# Design review: a minibinder against a single-stranded DNA-binding protein

This site asked a binder to satisfy exposed strand backbone, cover aliphatic and aromatic side chains, and accommodate several arginines and a glutamate, all on one surface. The target was the single-stranded DNA-binding protein of Fructobacillus fructosus, possibly a single domain of it, and the binder was a 64-residue miniprotein.

Target sequence: MINRVVLTGRLTKDVEVRYTQSGVAVGSFNLAVQRPFKDANGERESDFINAVIWRKAAENFANFTGKGALVAIEGRLQTRN

Starting binder: QNRFRNGRYFYVRMTEEDLRLSEEGEGFRIVLLSMLASRDPSVTPEELLAFFDEARAEAEAAEQ

Folding the sequences together gives this model.
Amino acid sequence: MINRVVLTGRLTKDVEVRYTQSGVAVGSFNLAVQRPFKDANGERESDFINAVIWRKAAENFANFTGKGALVAIEGRLQTRN
Amino acid sequence: QNRFRNGRYFYVRMTEEDLRLSEEGEGFRIVLLSMLASRDPSVTPEELLAFFDEARAEAEAAEQ
């Protein structure tokens, strides 16, 4: 079965890094992904997509980027509920 | 460090062990498999996607 998402977007804020009880780094971030068309004001609306990254990559990503950084991601869609 | 193109970009790919951590949590989210991030303010989304495709192809070739 296929479950793949590829997006480009900008960070809406700095990556939030937290640690689990076992010490695993967890980076949470949110991407603004512009829609393909403009509204009546000439502005493009965005979709806001949550994503996660783990371990040393999370710390390195947070150190490399900040609010407004442009990223391309490949991931899997995951739902709960 | 997974630096790319003279350190202007950051590339990462998650391992199977990393992905097993995704079994917890609530709501809708993207579980990251790989990513390319840019520090270059002049790069366009289309250019970044092209570089991302290149980085993924290079990583896949290196695994063979």
């Amino acid at each position: 079965m296929i479950n793949r998402v590829v997006l480009t977007g900008r960070l809406t804020k700095d990556v939030e890094v937290r640690y689990t009880q076992s010490g695993v780094a967890v980076g949470s971030f949110n991407l603004a992904v512009q829609r393909p068309f403009k509204d009546a004001n000439g502005e493009r609306e965005s979709d806001f997509i949550n994503a996660v990254i783990w371990r040393k990559a999370a710390e390195n990503f947070a150190n490399f980027t900040g609010k407004g950084a442009l990223v391309a991601i490949e991931g899997r869609l995951q739902t709960r509920n | 460090q997974n630096r790319f193109r003279n350190g202007r970009y950051f590339y990462v790919r998650m391992t199977e062990e990393d992905l097993r951590l995704s079994e917890e949590g609530e709501g809708f989210r993207i579980v990251l498999l790989s990513m390319l991030a840019s520090r270059d303010p002049s790069v366009t989304p289309e250019e970044l996607l092209a570089f991302f495709d290149e980085a993924r192809a290079e990583a896949e070739a290196a695994e063979q």

Every structure and every effect on binding described here came from computation, and none was measured. Each variant was made from the best design up to that point, called the template, and compared with it. Mutations always refer to the binder.

## 1. Position 35

Given methionine 35 to valine, the variant was expected to roughly equal the template in binding the target. Either side chain, projecting from the binder's second strand, rested on target Phe61 and Ile73, so methionine's length appeared unnecessary. The starting design remained the template.

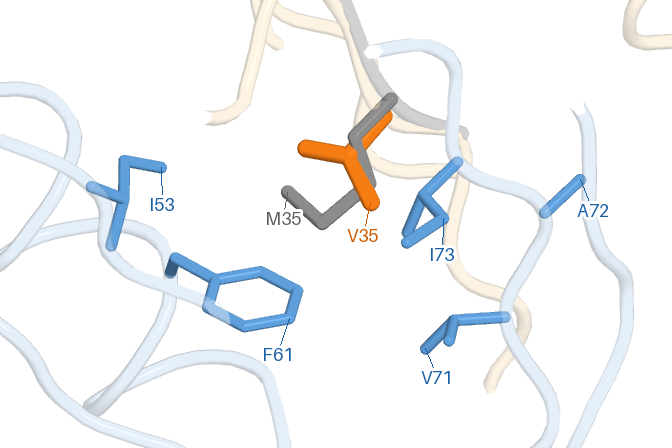
Methionine 35 (gray) to valine (orange), with target residues including Phe61 and Ile73 in blue. Only one of the repeated predictions is pictured each time, with dashes for its possible hydrogen bonds; the text counts only contacts that most of the models share.

## 2. Position 44

Predicted affinity after threonine 44 to methionine stood below the template's. This loop threonine had only grazed target Leu70, and the variant could not be placed reliably on the target, so contacts did not explain the loss. Threonine stayed.

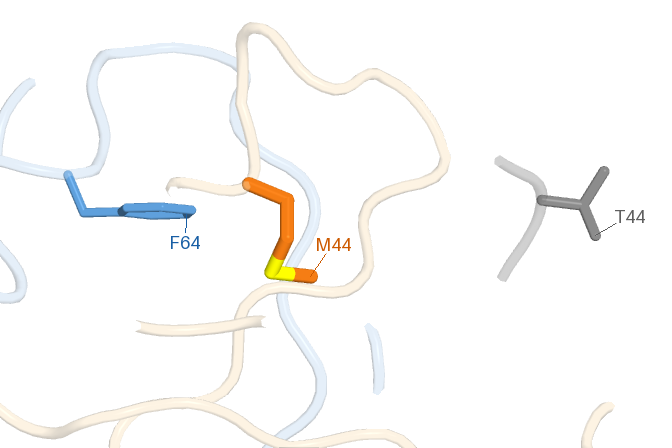
Threonine 44 to methionine, overlaid on the template's pose near target Phe64.

## 3. Position 21

With leucine 21 to glutamate in place, the binder was predicted to match the template. The loop leucine had lain against target Trp54 and Arg55; glutamate kept Trp54, reached Val24 and formed a salt bridge with Arg55. Binder Ser22 lost its backbone hydrogen bond to target Gln78, perhaps offsetting the new ion pair. The mutation was not kept.

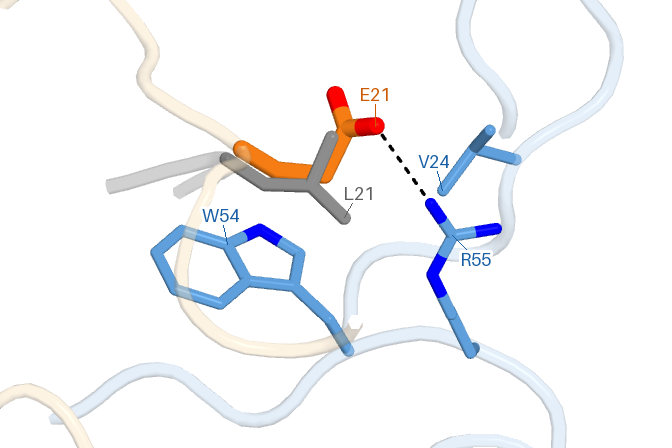
Leucine 21 to glutamate beside target Val24, Trp54 and Arg55.

## 4. Positions 26, 44 and 49

Given glutamate 26 to tryptophan, threonine 44 to leucine and leucine 49 to phenylalanine, the variant was expected to fall short of the template. The original residues, in loops and the second helix, had made only glancing contact with the target. No dependable pose emerged to suggest which larger side chain was responsible, and all were dropped.

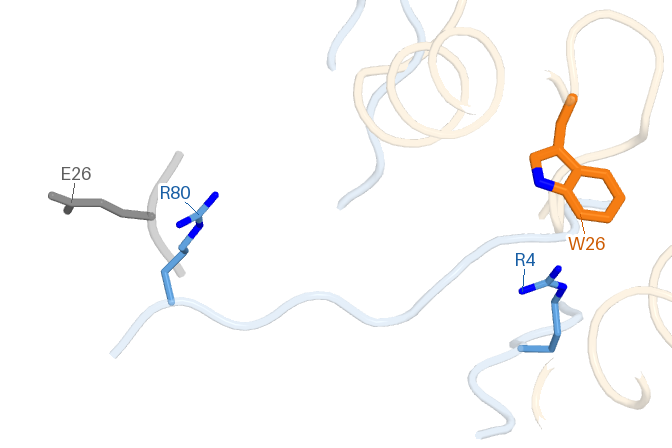
Glutamate 26 to tryptophan, overlaid on the template's pose near target Arg4 and Arg80.

## 5. Position 9

Computed affinity after tyrosine 9 to phenylalanine stood about level with the template's. Both rings, on the first strand, merely brushed target Phe64, suggesting that the hydroxyl mattered little. Tyrosine was retained.

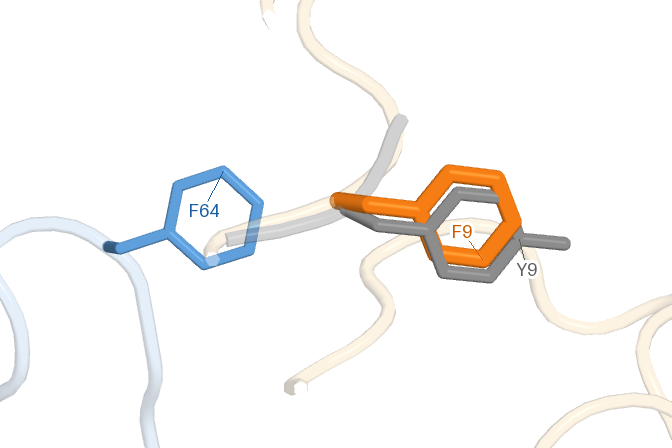
Tyrosine 9 to phenylalanine near target Phe64.

## 6. Position 36

With leucine 36 to tryptophan in place, the binder was predicted to underperform the template. Leucine had paired its second-strand backbone with target Ala72, whereas the variant had no trustworthy bound arrangement. The bulky indole may have been hard to accommodate beside that pairing, and it was discarded.

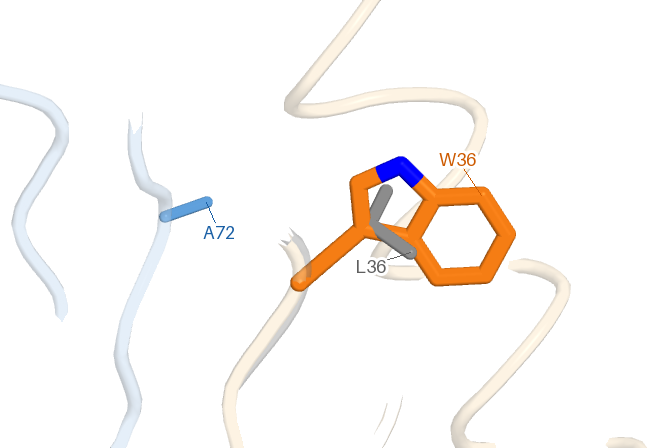
Leucine 36 to tryptophan near target Ala72.

## 7. Position 29

Given arginine 29 to threonine, the variant was expected to far surpass the template in binding the target. Arginine, on the second strand, had lain across target Asn50, Val52 and Gln78 and hydrogen-bonded to Gln78. Threonine kept only the backbone pairing with Gln78. Elsewhere, binder Ser22 gained a hydrogen bond to target Trp54, while binder Ile30 lost some contacts.

A sparser set of contacts at position 29 did not itself explain the gain. Plausibly, the β-branched threonine favored the strand conformation, and removing a positive charge eased repulsion near target Arg80. This variant became the template.

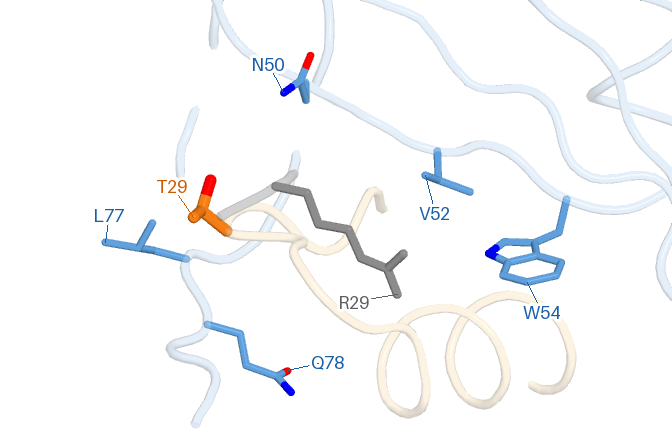
Arginine 29 to threonine among target Asn50, Val52 and Gln78.

## 8. Positions 18, 21 and 48

Modelled affinity after aspartate 18 to alanine, leucine 21 to methionine and leucine 48 to tyrosine stood far below the template's. Alanine removed a salt bridge from the first helix to target Arg55, and binder Glu17 lost its bridge too. Methionine kept target Trp54 but traded Arg55 for Val26. Tyrosine, on the second helix, added hydrogen bonds to the target backbone from Leu70 to Ala72. Releasing Arg55 was a plausible cost, though no mutation was isolated and none was kept.

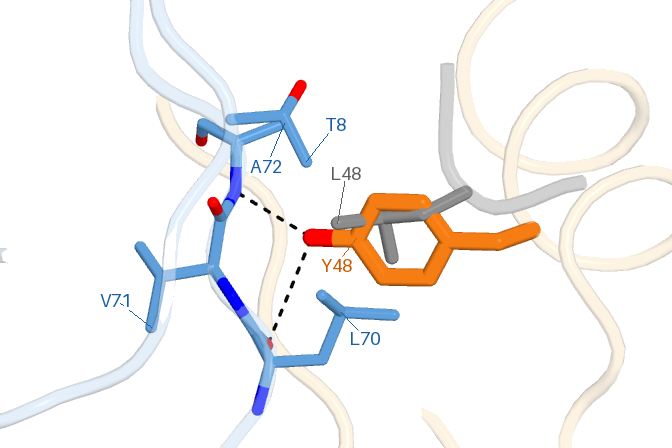
Leucine 48 to tyrosine against target Thr8, Leu70, Val71 and Ala72.

## 9. Positions 28, 33 and 35

With phenylalanine 28 to proline, leucine 33 to arginine and methionine 35 to valine in place, the binder was predicted to outperform the template. The loop proline gave up phenylalanine's contact with target Val52. Arginine kept the strand pairing and packing with target Glu74 but shed leucine's contacts with Arg4, Gly75 and Arg76. Valine still covered target Phe61 and Ile73.

Proline may have stiffened the loop, and arginine may have suited the nearby acid, although no salt bridge appeared. Valine alone had been neutral in an earlier background. The credit could not be divided, and all three were carried forward.

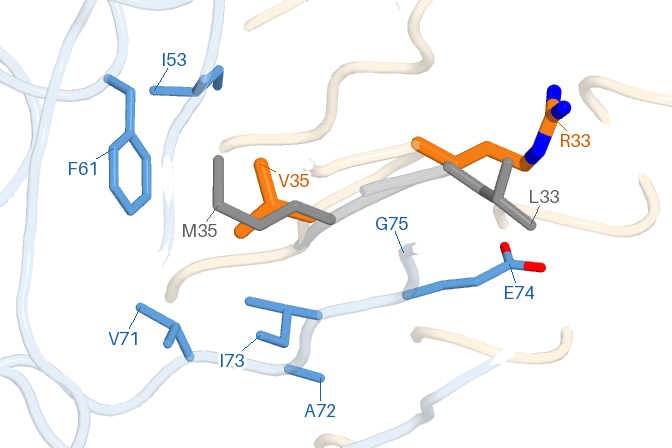
Methionine 35 to valine and leucine 33 to arginine, with target Phe61, Ile73 and Glu74.

## 10. Position 24

Given glutamate 24 to proline, the variant was expected to surpass the template. This loop position hardly met the target, skimming Arg80 before and Asn81 afterward. However, binder Leu21 and Ser22 gained hydrogen bonds to target Arg76 and Asn81 respectively, and binder Arg13 formed a salt bridge with target Glu74. Proline's restricted backbone may have helped position its neighbors. It joined the template.

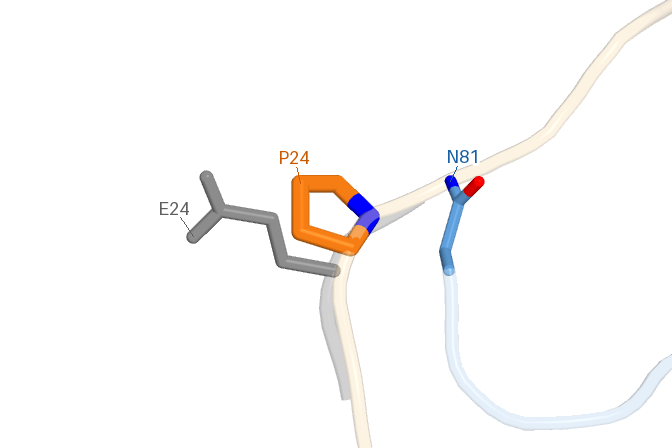
Glutamate 24 to proline near target Asn81.

## 11. Positions 21, 31 and 39

Predicted affinity after leucine 21 to glutamate, valine 31 to leucine and arginine 39 to proline stood far below the template's. This time glutamate made no bridge to target Arg55 and scarcely reached Trp54. Leucine 31 preserved strand pairing with target Arg76 but no longer packed against it. Proline, just past the second strand, lost arginine's packing on target Phe64 and its hydrogen bond to that residue's backbone. Any of these losses could have contributed, and the set was rejected.

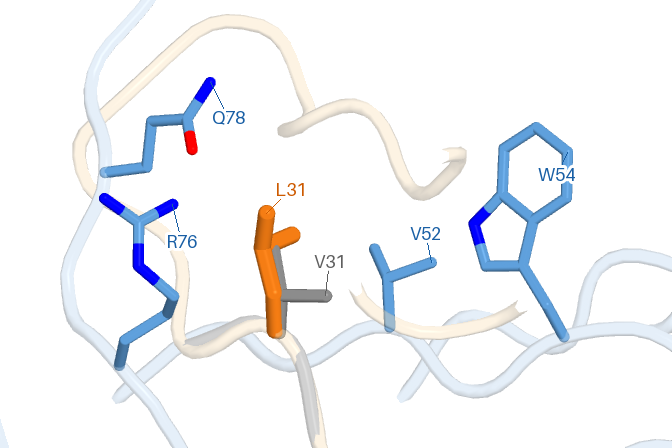
Valine 31 to leucine among target Val52, Trp54, Arg76 and Gln78.

## 12. Positions 48 and 52

With leucine 48 to tyrosine and phenylalanine 52 to methionine in place, the binder was predicted to underperform the template by a wide margin. These second-helix positions still covered target Leu70 through Glu74, and tyrosine added a hydrogen bond to the Leu70 backbone. The binder's loop at 21 to 23, however, lost hydrogen bonds to target Arg76 and Asn81. Tyrosine 48 had now featured in two large losses, suggesting a poor fit without isolating it. Neither mutation was kept.

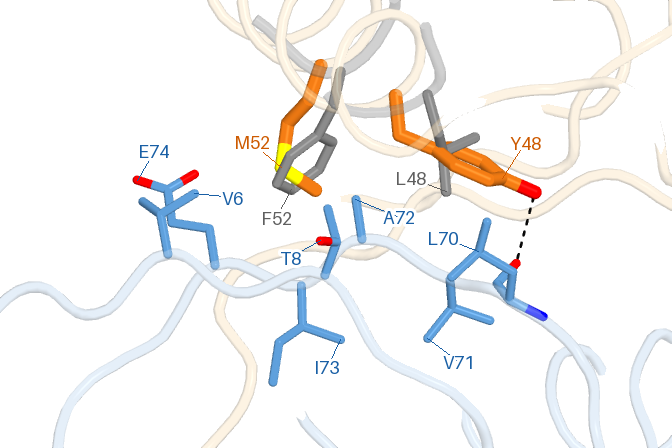
Leucine 48 to tyrosine and phenylalanine 52 to methionine over target Leu70 through Glu74.

## 13. Positions 7 and 60

Given glycine 7 to tyrosine and glutamate 60 to methionine, the variant was expected to fall short of the template. Methionine removed a second-helix negative charge close to target Glu74 but found no lasting contact, while loop position 7 stayed at the fringe of target Phe64. Binder Val12 and Met14 left target Ala57, and binder Arg13 lost its salt bridge. Replacing a flexible glycine may have shifted the first strand. The template was unchanged.

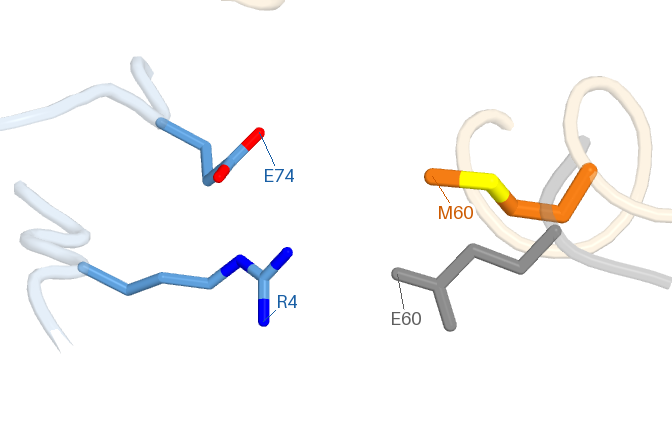
Glutamate 60 to methionine near target Arg4 and Glu74.

## 14. Positions 29 and 32

Computed affinity after threonine 29 to valine and leucine 32 to valine stood about level with the template's. Both kept their strand pairing, with position 29 adding contact with target Asn50 and Arg80, and position 32 with target Val52. Lost hydrogen bonds from binder Leu21 and Ser22 may have cancelled the benefit. Neither mutation was adopted.

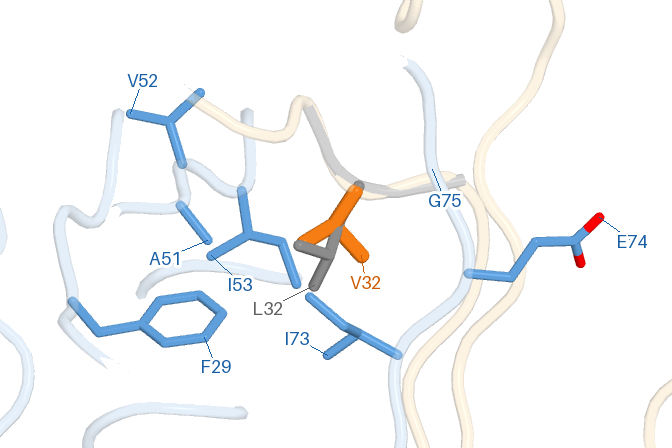
Leucine 32 to valine among target Phe29, Val52, Ile53 and Ile73.

## 15. Positions 29, 30 and 38

With threonine 29 to aspartate, isoleucine 30 to leucine and serine 38 to valine in place, the binder was predicted to underperform the template severely. Isoleucine had nestled among target Val5, Ile49, Ala51, Ile73, Gly75 and Leu77 while pairing with the Asn50 and Val52 backbone. Leucine lost that pairing and the Ile49, Ala51 and Leu77 contacts.

Aspartate gained a salt bridge to target Arg80, and valine added packing on target Leu70. Disruption at position 30 seemed the likeliest cause, though aspartate is also a poor strand former. All three were dropped.

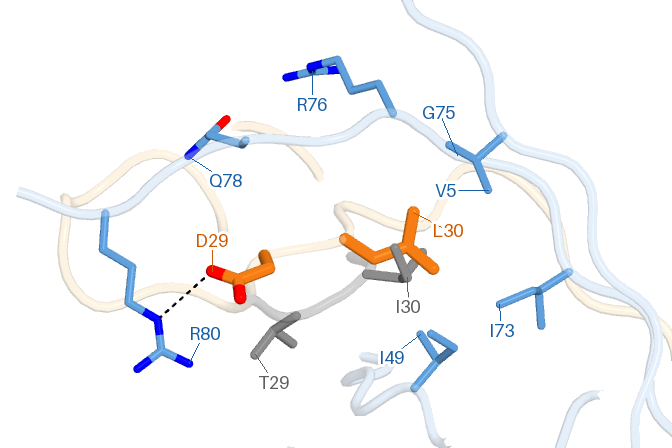
Isoleucine 30 to leucine and threonine 29 to aspartate, with target Val5, Ile49, Ile73 and Arg80.

## 16. Positions 10 and 29

Given phenylalanine 10 to glutamine and threonine 29 to isoleucine, the variant was expected to surpass the template. On the first strand, glutamine gave up target Phe61, stayed against Asn60 and Phe64, and hydrogen-bonded to the Asn60 backbone. Isoleucine kept target Val52 and the pairing with Gln78, exchanging Ala51 for Asn50 and Arg80. Valine had made similar contacts in a neutral variant, so that packing alone did not clearly account for the gain. Both mutations entered the template.

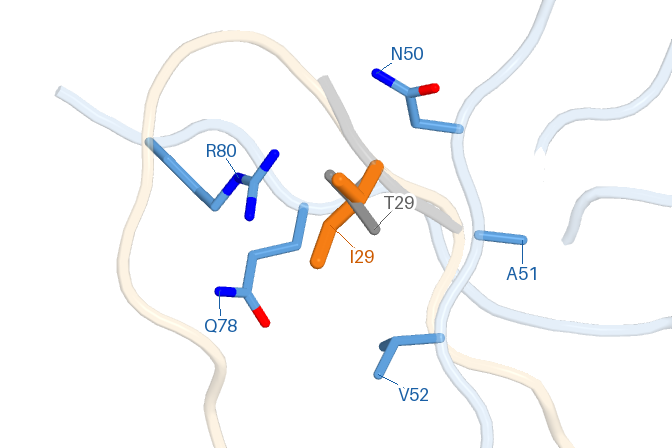
Threonine 29 to isoleucine among target Asn50, Val52, Gln78 and Arg80.

## 17. Position 34

Modelled affinity after serine 34 to leucine stood far below the template's. Strand pairing with target Glu74 persisted, and leucine now also pressed against that residue. Binder Arg33 came close to the like-charged target Arg4, and binder Glu17 lost its bridge to target Arg55. Crowding a carboxylate with a hydrophobic group may have been costly, as may those shifts in charge. Serine stayed.

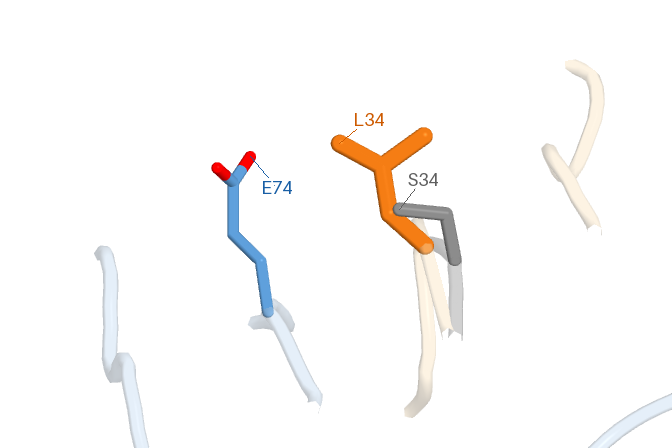
Serine 34 to leucine beside target Glu74.

## 18. Position 36

With leucine 36 to methionine in place, the binder was predicted to match the template. Backbone pairing with target Ala72 was unchanged. A flexible side chain of similar size apparently fitted where tryptophan had not, but it offered no advantage and leucine was retained.

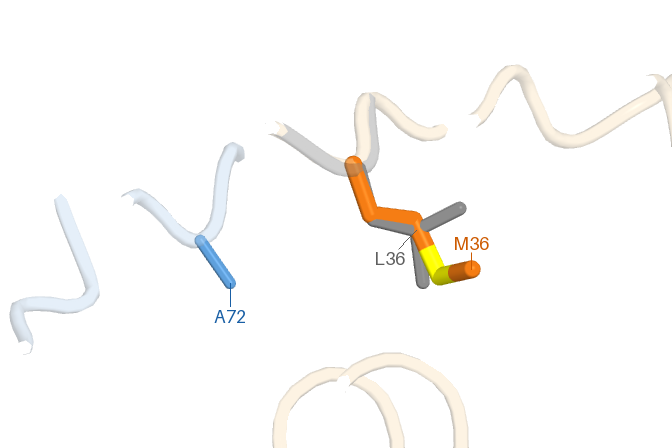
Leucine 36 to methionine near target Ala72.

## 19. Position 23

Given glutamate 23 to alanine, the variant was expected to roughly equal the template. The loop residue lost its salt bridge to target Arg18 but still touched Trp54. That ion pair seemed to contribute little, as is common where water competes for the charges. Alanine was not adopted.

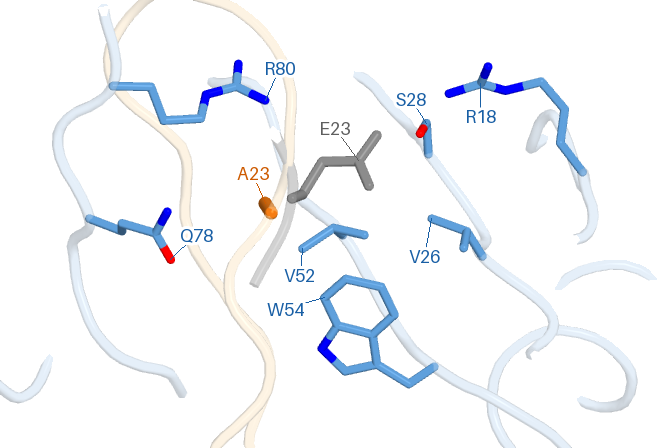
Glutamate 23 to alanine near target Arg18 and Trp54.

## The resulting design and the target's preferences

Variant 16 was the best overall, with predicted binding far better than the starting design's. It carried phenylalanine 10 to glutamine, glutamate 24 to proline, phenylalanine 28 to proline, arginine 29 to isoleucine (by way of threonine), leucine 33 to arginine and methionine 35 to valine, and its interface was modelled with confidence.

Final binder: QNRFRNGRYQYVRMTEEDLRLSEPGEGPIIVLRSVLASRDPSVTPEELLAFFDEARAEAEAAEQ

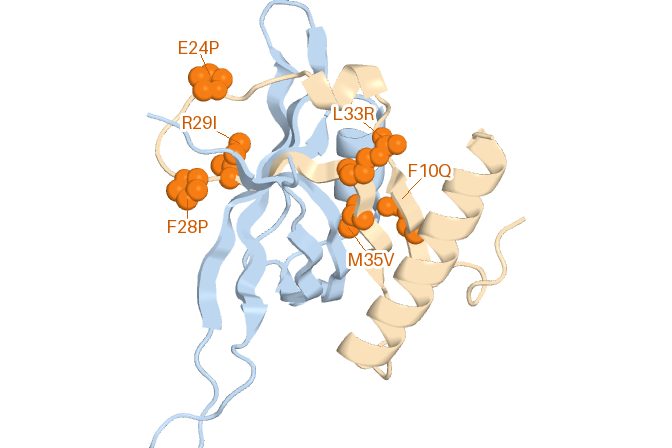
The final complex, with the target pale blue, the binder pale orange and side chains that differ from the start as orange spheres.

The predictions favored a binder strand at positions 29 to 38, paired with the target backbone along Leu70 to Gln78 and at Asn50 and Val52. On that strand they favored an uncharged, β-branched residue at 29 and a small serine at 34. Binder Ile30 and Val31 supplied hydrophobic packing, while moderate nonpolar side chains sufficed at 32, 35 and 36.

Around the strand, the favored design had proline in the preceding loop, most clearly useful at 24, and acidic residues at 17 and 18 facing target Arg55. Binder Leu21 covered target Trp54, binder Gln10 and Arg39 met target Phe64, and binder Leu48 and Phe52 lay over target Leu70 to Glu74.

The predictions disfavored arginine at 29, leucine at 34, tryptophan at 36 and methionine at 44. Leucine at 30, proline at 39, tyrosine at 48 and loss of the acid at 18 were also suspect, though tested only in combinations. Overall, they favored preserving strand pairing and loop shape over adding bulk or isolated salt bridges.